Researcher: The target is a bacterial enzyme of the catechol 2,3-dioxygenase-like lactoylglutathione lyase family: MPLDHIVTFLLTQNPDAATRFYRDMLGFTFVRDDGFALVFDLHGTPLRIGKVPSHTPAQNTVLGWEVSDMKAVVAELSAKGVAFERYPNMGQDEQGICTFPTGDKVAWFKDPDGNVLSLSQHAAV

The starting binder is a nanobody, numbered sequentially rather than by an antibody scheme: QVQLVETGGGSVQAGDSLTLSCAASERISDFTMIGWYRQVPGKEREPVAALIIETDLTNYADSVEGRFTISRDNAKNTMYLRMSSLKPEDTAVYYCAAVRYSERVGYKFYWGQGTQVTVSS

This is the structural model for those sequences.
């Protein structure tokens, strides 16, 4: 199957806020605005954020990153103004980090459009 | 609503064994995973043992590996933590937990009320 490369997709109804979030807050490379989408490079993976007049975000995680040091990354993003999401019965600590019985860790946050994003840290094998 | 009830906590001497039980109000087989956590006052609750329902794979914190065993009895809707070779540093409140997949954000956790385990020197 000649499905050579993955492309990730999101939607925004506020392109300027989305650009500040992904470029300035998360530190990803802004590639271009092609008139239809904001294009970012996520360390070798393209992200296209389609520009729409109105967006109702999904309730599930739509994009996420693996991290090697959950506490450090959460602390850094919080210091930059990211508010980590709190969900009922999720077993989250005061930073919003959920630790599973396996030791795996997850934390959730939203972009300016309400798209749900996540960080994951797998327990050492 | 899922209810989890721990029993079996108490005071023991270093080197003793103790088994904790956690009765669930639903079938254990309906969860994604089950586990035990513990909490020492002033510290964060930490995972101790996990059992992944679909695979029966188990996982343990390094500090308890080889000494603690998680198990379940589906007929009784009960999970267990068998603790052997107990040390004073195992003193904590122990919580059983069950996790179910949720299509919204991912998972929903259910917690017991906790049972105290105290290990004297």

Where does it sit?

Modeller: Mainly on target F100 and P101, with CDR3 reaching target Y87, M90 and W108. Every structure and outcome here is a computed prediction, not a measurement.

Researcher: Round one is V105Y+K108S+F109N. Binder V105 touches target Y87 and W108, K108 touches target N89, and F109 touches target M90, C98 and F100 while hydrogen-bonding to N89's backbone.

Modeller: Predicted binding is weaker, with no reliable placement. Losing F109's hydrophobic ring may contribute. The start remains the incumbent, the best design so far.

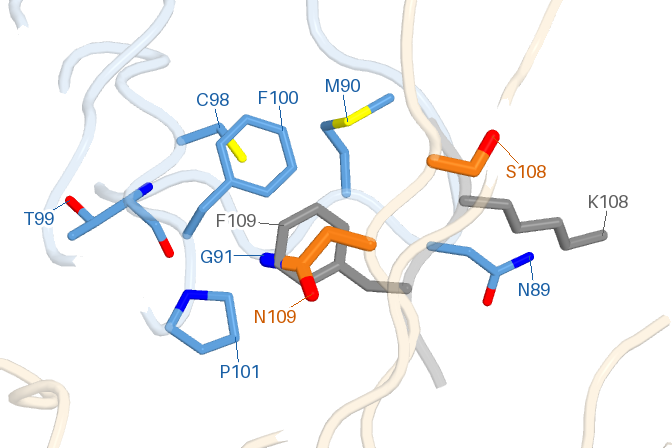
F109N and K108S near target N89, M90 and F100, with old side chains gray, new ones orange and target residues blue. Here and below, any dashes link polar atoms that lie close in one sampled model; the text counts only contacts that most of the models share.

Researcher: What about M33V+V105P? Binder M33 lies against target F100 and P101, and V105 against target Y87 and W108.

Modeller: The pair is predicted to stabilize the complex and becomes the incumbent. V33 keeps only P101, while P105 adds M90. The hydrogen bond to target N89's backbone passes from binder F109 to W111. Proline may stiffen the loop, though either mutation could be responsible.

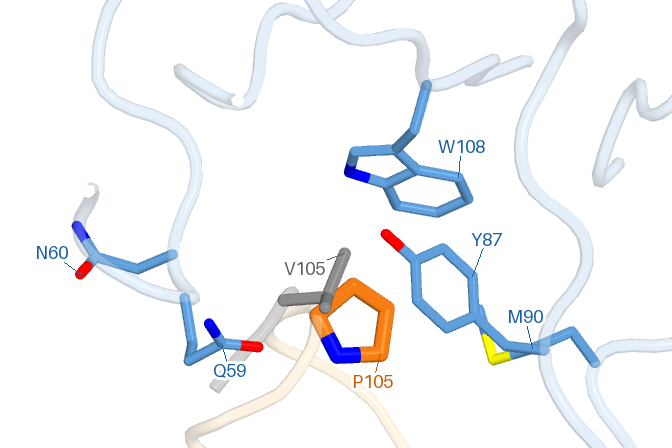
V105P beside target Y87, M90 and W108.

Researcher: Next is D30S+F109M. Binder D30 has no lasting contact; F109 touches target M90, C98 and F100.

Modeller: Predicted binding is about the same, so the incumbent stays. S30 is also unengaged, and M109 retains M90 and F100. A flexible hydrophobic chain can apparently stand in for the ring.

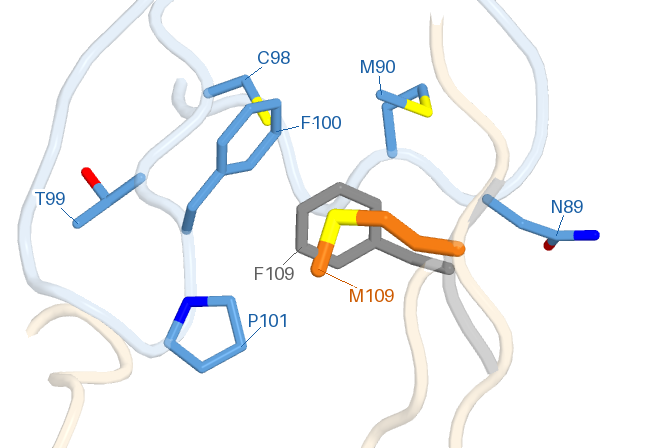
F109M near target M90, C98 and F100.

Researcher: And P105S+Y107F? Binder P105 meets target Y87, M90 and W108, and Y107 meets target F100.

Modeller: Predicted binding weakens. F107 keeps F100, but S105 disengages, suggesting that small, polar serine suits this hydrophobic patch poorly.

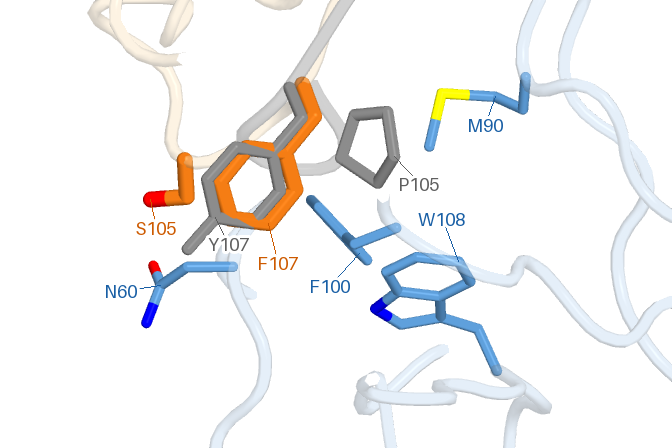
P105S and Y107F near target M90, F100 and W108, with the old binder overlaid on the new pose.

Researcher: Round five is N59S+V99F. Binder N59 grazes target T102, and V99 rests against target F100 and P101.

Modeller: These are predicted to destabilize the complex greatly. Both positions keep their partners, so contacts don't explain it. Phenylalanine may crowd a space sized for valine.

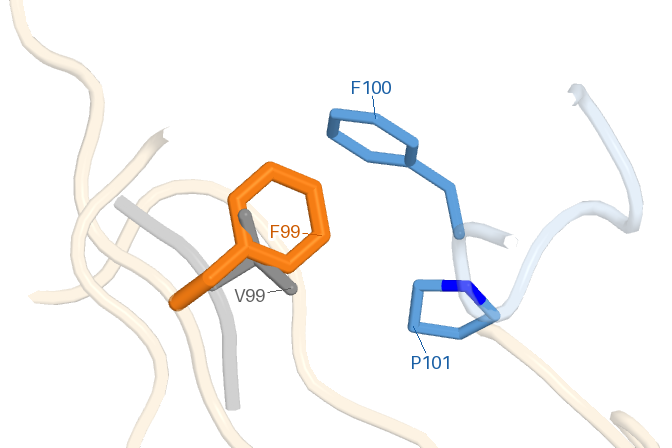
V99F beside target F100 and P101.

Researcher: Then G35N+A50Y+Y107F? Binder G35 brushes target P101, A50 touches target P101 and T102, and Y107 touches target F100.

Modeller: Predicted binding is much weaker, and the binder's position is uncertain. Enlarging two small residues beside P101 plausibly leaves it too little room.

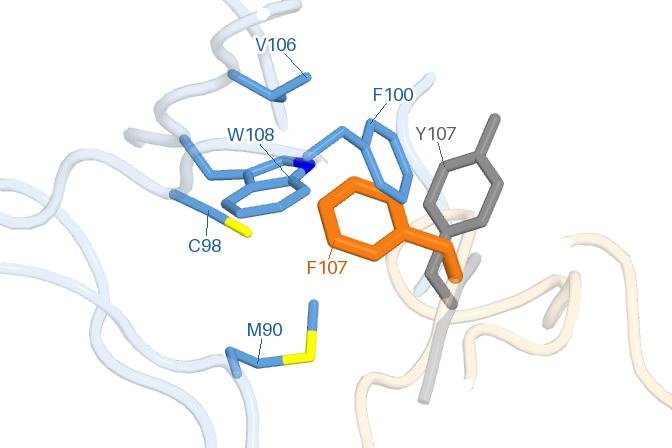
Y107F near target M90, F100 and W108.

Researcher: Consider T32L+R104D+F109R. Binder T32 is unengaged, R104 touches target Q59, and F109 touches target M90, C98 and F100.

Modeller: A large destabilization is predicted, without a dependable pose. Charge in the hydrophobic patch is one suspect, the charge reversal beside Q59 another.

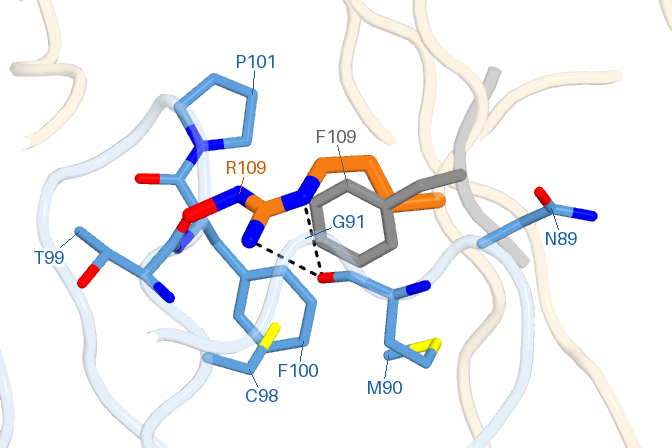
F109R near target M90, C98 and F100.

Researcher: What does F109L do alone, replacing the ring against target M90, C98 and F100?

Modeller: It is predicted to destabilize the complex. L109 touches target M90 and P101 but misses F100, and binder W111 loses its hydrogen bond to target N89. Shape seems to matter as well as hydrophobicity.

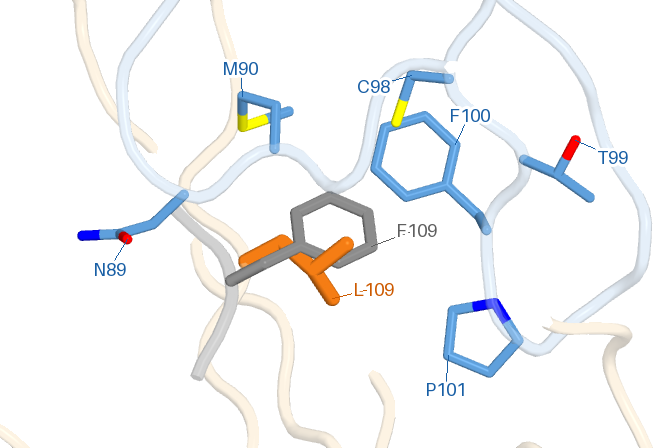
F109L near target M90, F100 and P101.

Researcher: Round nine is P105L+F109L. Binder P105 touches target Y87, M90 and W108; F109 touches target M90, C98 and F100.

Modeller: Predicted binding is weaker than the incumbent's. L105 loses M90, and L109 again misses F100. Since F109L is unfavorable alone, the effect of L105 is unclear.

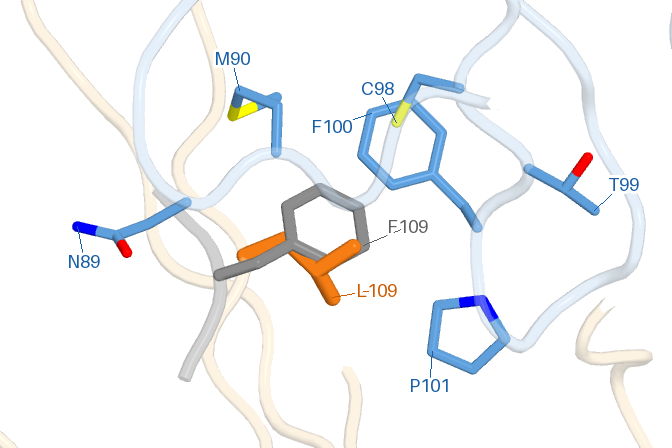
F109L, from P105L+F109L, near target M90, F100 and P101.

Researcher: How about F109R by itself, where phenylalanine meets target M90, C98 and F100?

Modeller: Predicted binding becomes far weaker, with no trustworthy placement. Burying a charge there is probably costly, and this mutation could suffice to explain round seven.

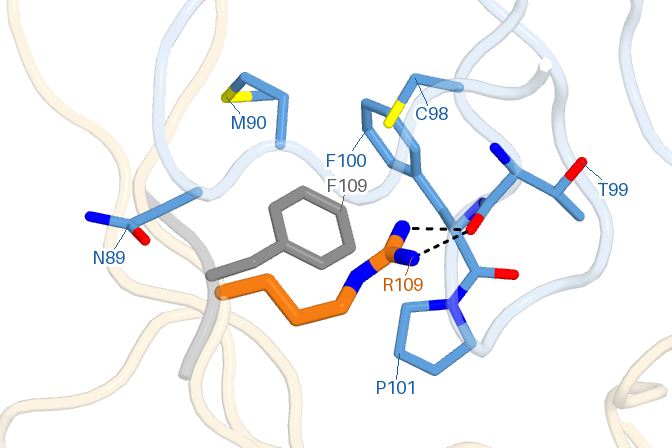
F109R alone near target M90, C98 and F100.

Researcher: And F109N, replacing that same ring?

Modeller: It is predicted to destabilize the complex severely. N109 keeps only target F100, and binder W111's hydrogen bond to target N89 disappears. Asparagine is likely too short and polar to span the patch.

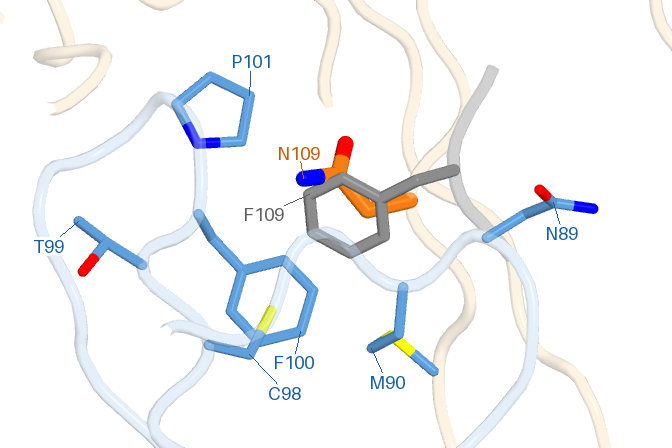
F109N near target M90, C98 and F100.

Researcher: Round twelve is Y107R. Binder Y107 lies against target F100.

Modeller: The prediction is weaker binding. R107 still touches F100, but binder Y37 no longer does. An aromatic neighbor may support the packing around that ring better.

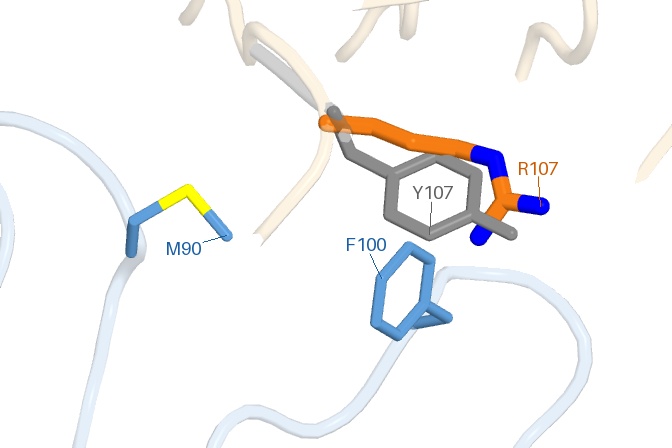
Y107R near target M90 and F100.

Researcher: What about G106D? Binder G106 makes no persistent contact.

Modeller: Predicted binding is stronger, making this the incumbent. D106 hydrogen-bonds to target T61's backbone and side chain and to target W108, while binder Y107 gains contact with W108. The carboxylate likely anchors the loop by accepting bonds from these donors.

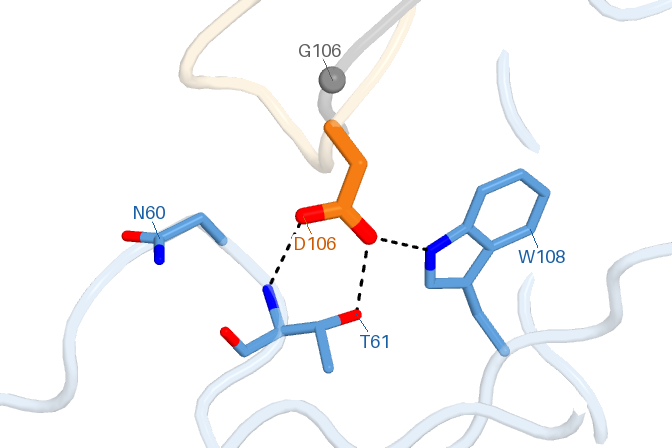
G106D beside target N60, T61 and W108.

Researcher: Next comes Y107L+F109P. Binder Y107 touches target F100 and W108, and F109 touches target M90, C98 and F100.

Modeller: Predicted binding is far weaker, and no credible pose emerges. Both aromatic rings are gone, and proline may also distort the backbone.

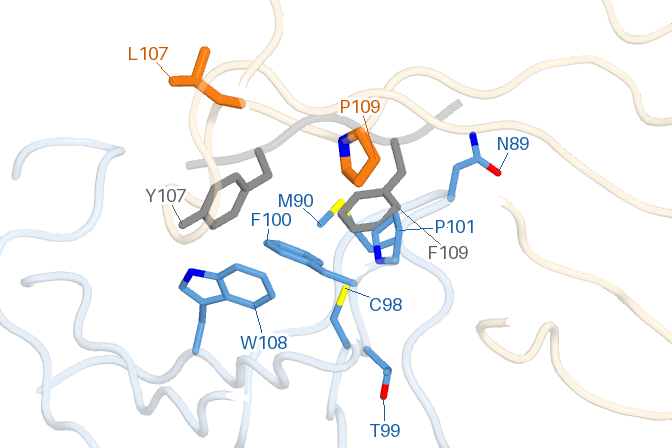
Y107L and F109P near target M90, F100 and W108.

Researcher: And R104N+F109Y? Binder R104 hydrogen-bonds to target Q59; F109 touches target M90, C98 and F100.

Modeller: Together they are predicted to destabilize the complex greatly. N104 touches Q59 without the hydrogen bond, and Y109 keeps phenylalanine's partners. The lost bond or a buried hydroxyl could be responsible.

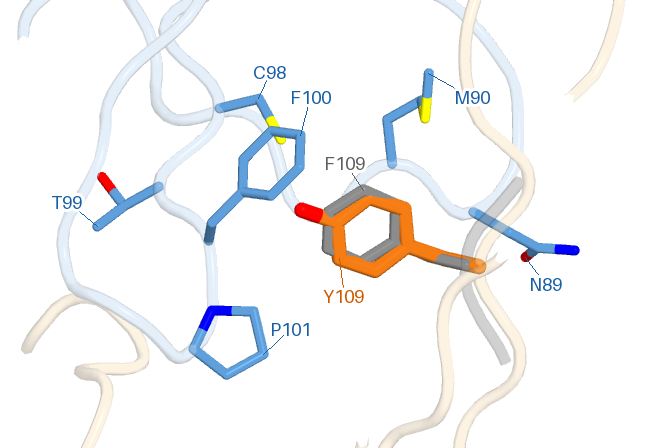
F109Y near target M90, C98 and F100.

Researcher: Round sixteen is I34L+D106G+F109Y. Binder I34 grazes target P101, D106 bonds to target T61 and W108, and F109 touches target M90, C98 and F100.

Modeller: Much weaker binding is predicted, with no reliable pose. Removing D106 undoes an earlier gain, and tyrosine again falls under suspicion, though it is never tested alone.

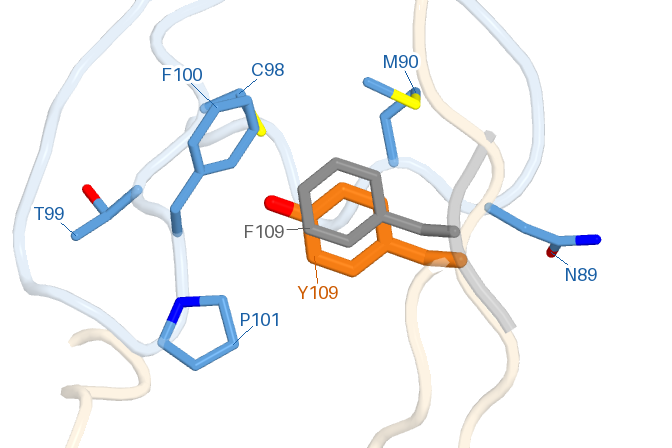
F109Y, from I34L+D106G+F109Y, near target M90, C98 and F100.

Researcher: What about E54R+Y101A+E103D? Binder E54 and Y101 make no lasting contact, and E103 shares a backbone hydrogen bond with target N60.

Modeller: They are predicted to stabilize the complex and are carried forward. R54 and A101 remain unengaged, and D103 only brushes target Q59 and N60. The contacts don't explain the gain, and no single mutation can be credited.

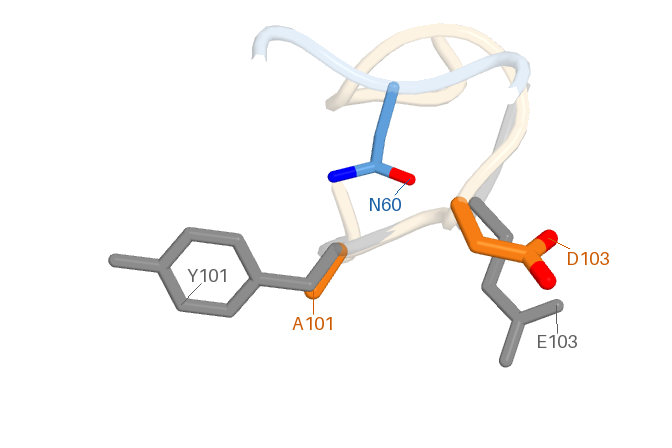
E103D and Y101A, with target N60.

Researcher: Which design is best overall?

Modeller: That last one, carrying M33V+E54R+Y101A+E103D+V105P+G106D: QVQLVETGGGSVQAGDSLTLSCAASERISDFTVIGWYRQVPGKEREPVAALIIRTDLTNYADSVEGRFTISRDNAKNTMYLRMSSLKPEDTAVYYCAAVRASDRPDYKFYWGQGTQVTVSS

Its predicted binding is far stronger than the start's, and its interface is modelled with confidence.

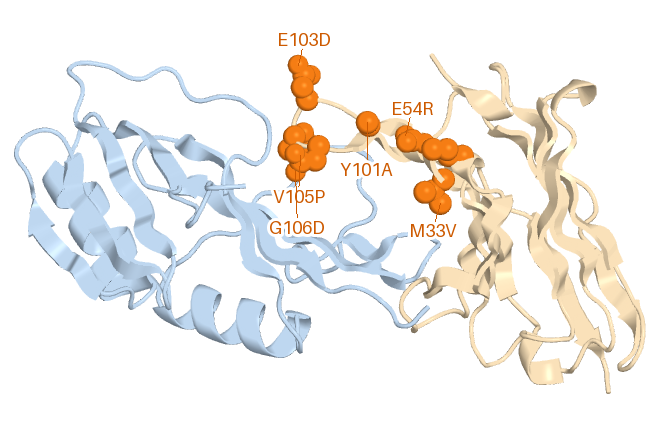
The final complex, target pale blue and binder pale orange, with side chains that differ from the start as orange spheres.

Researcher: So what does this target want?

Modeller: The predictions favor a close hydrophobic fit around target F100 and P101, supplied by binder V33, Y37, P47, A50, V99, Y107 and F109. Position 109 should reach both target M90 and F100, with phenylalanine or perhaps methionine. They also favor tyrosine at 107, proline at 105 against target Y87, M90 and W108, and aspartate at 106 for target T61 and W108. Binder R104, Y37 and W111 add hydrogen bonds to target Q59, T99 and N89, respectively.

The predictions disfavor arginine, asparagine or leucine at binder 109, and arginine at 107. Bulk at 35, 50 or 99, serine at 105 and tyrosine at 109 also look unfavorable, though that evidence comes only from combined mutations.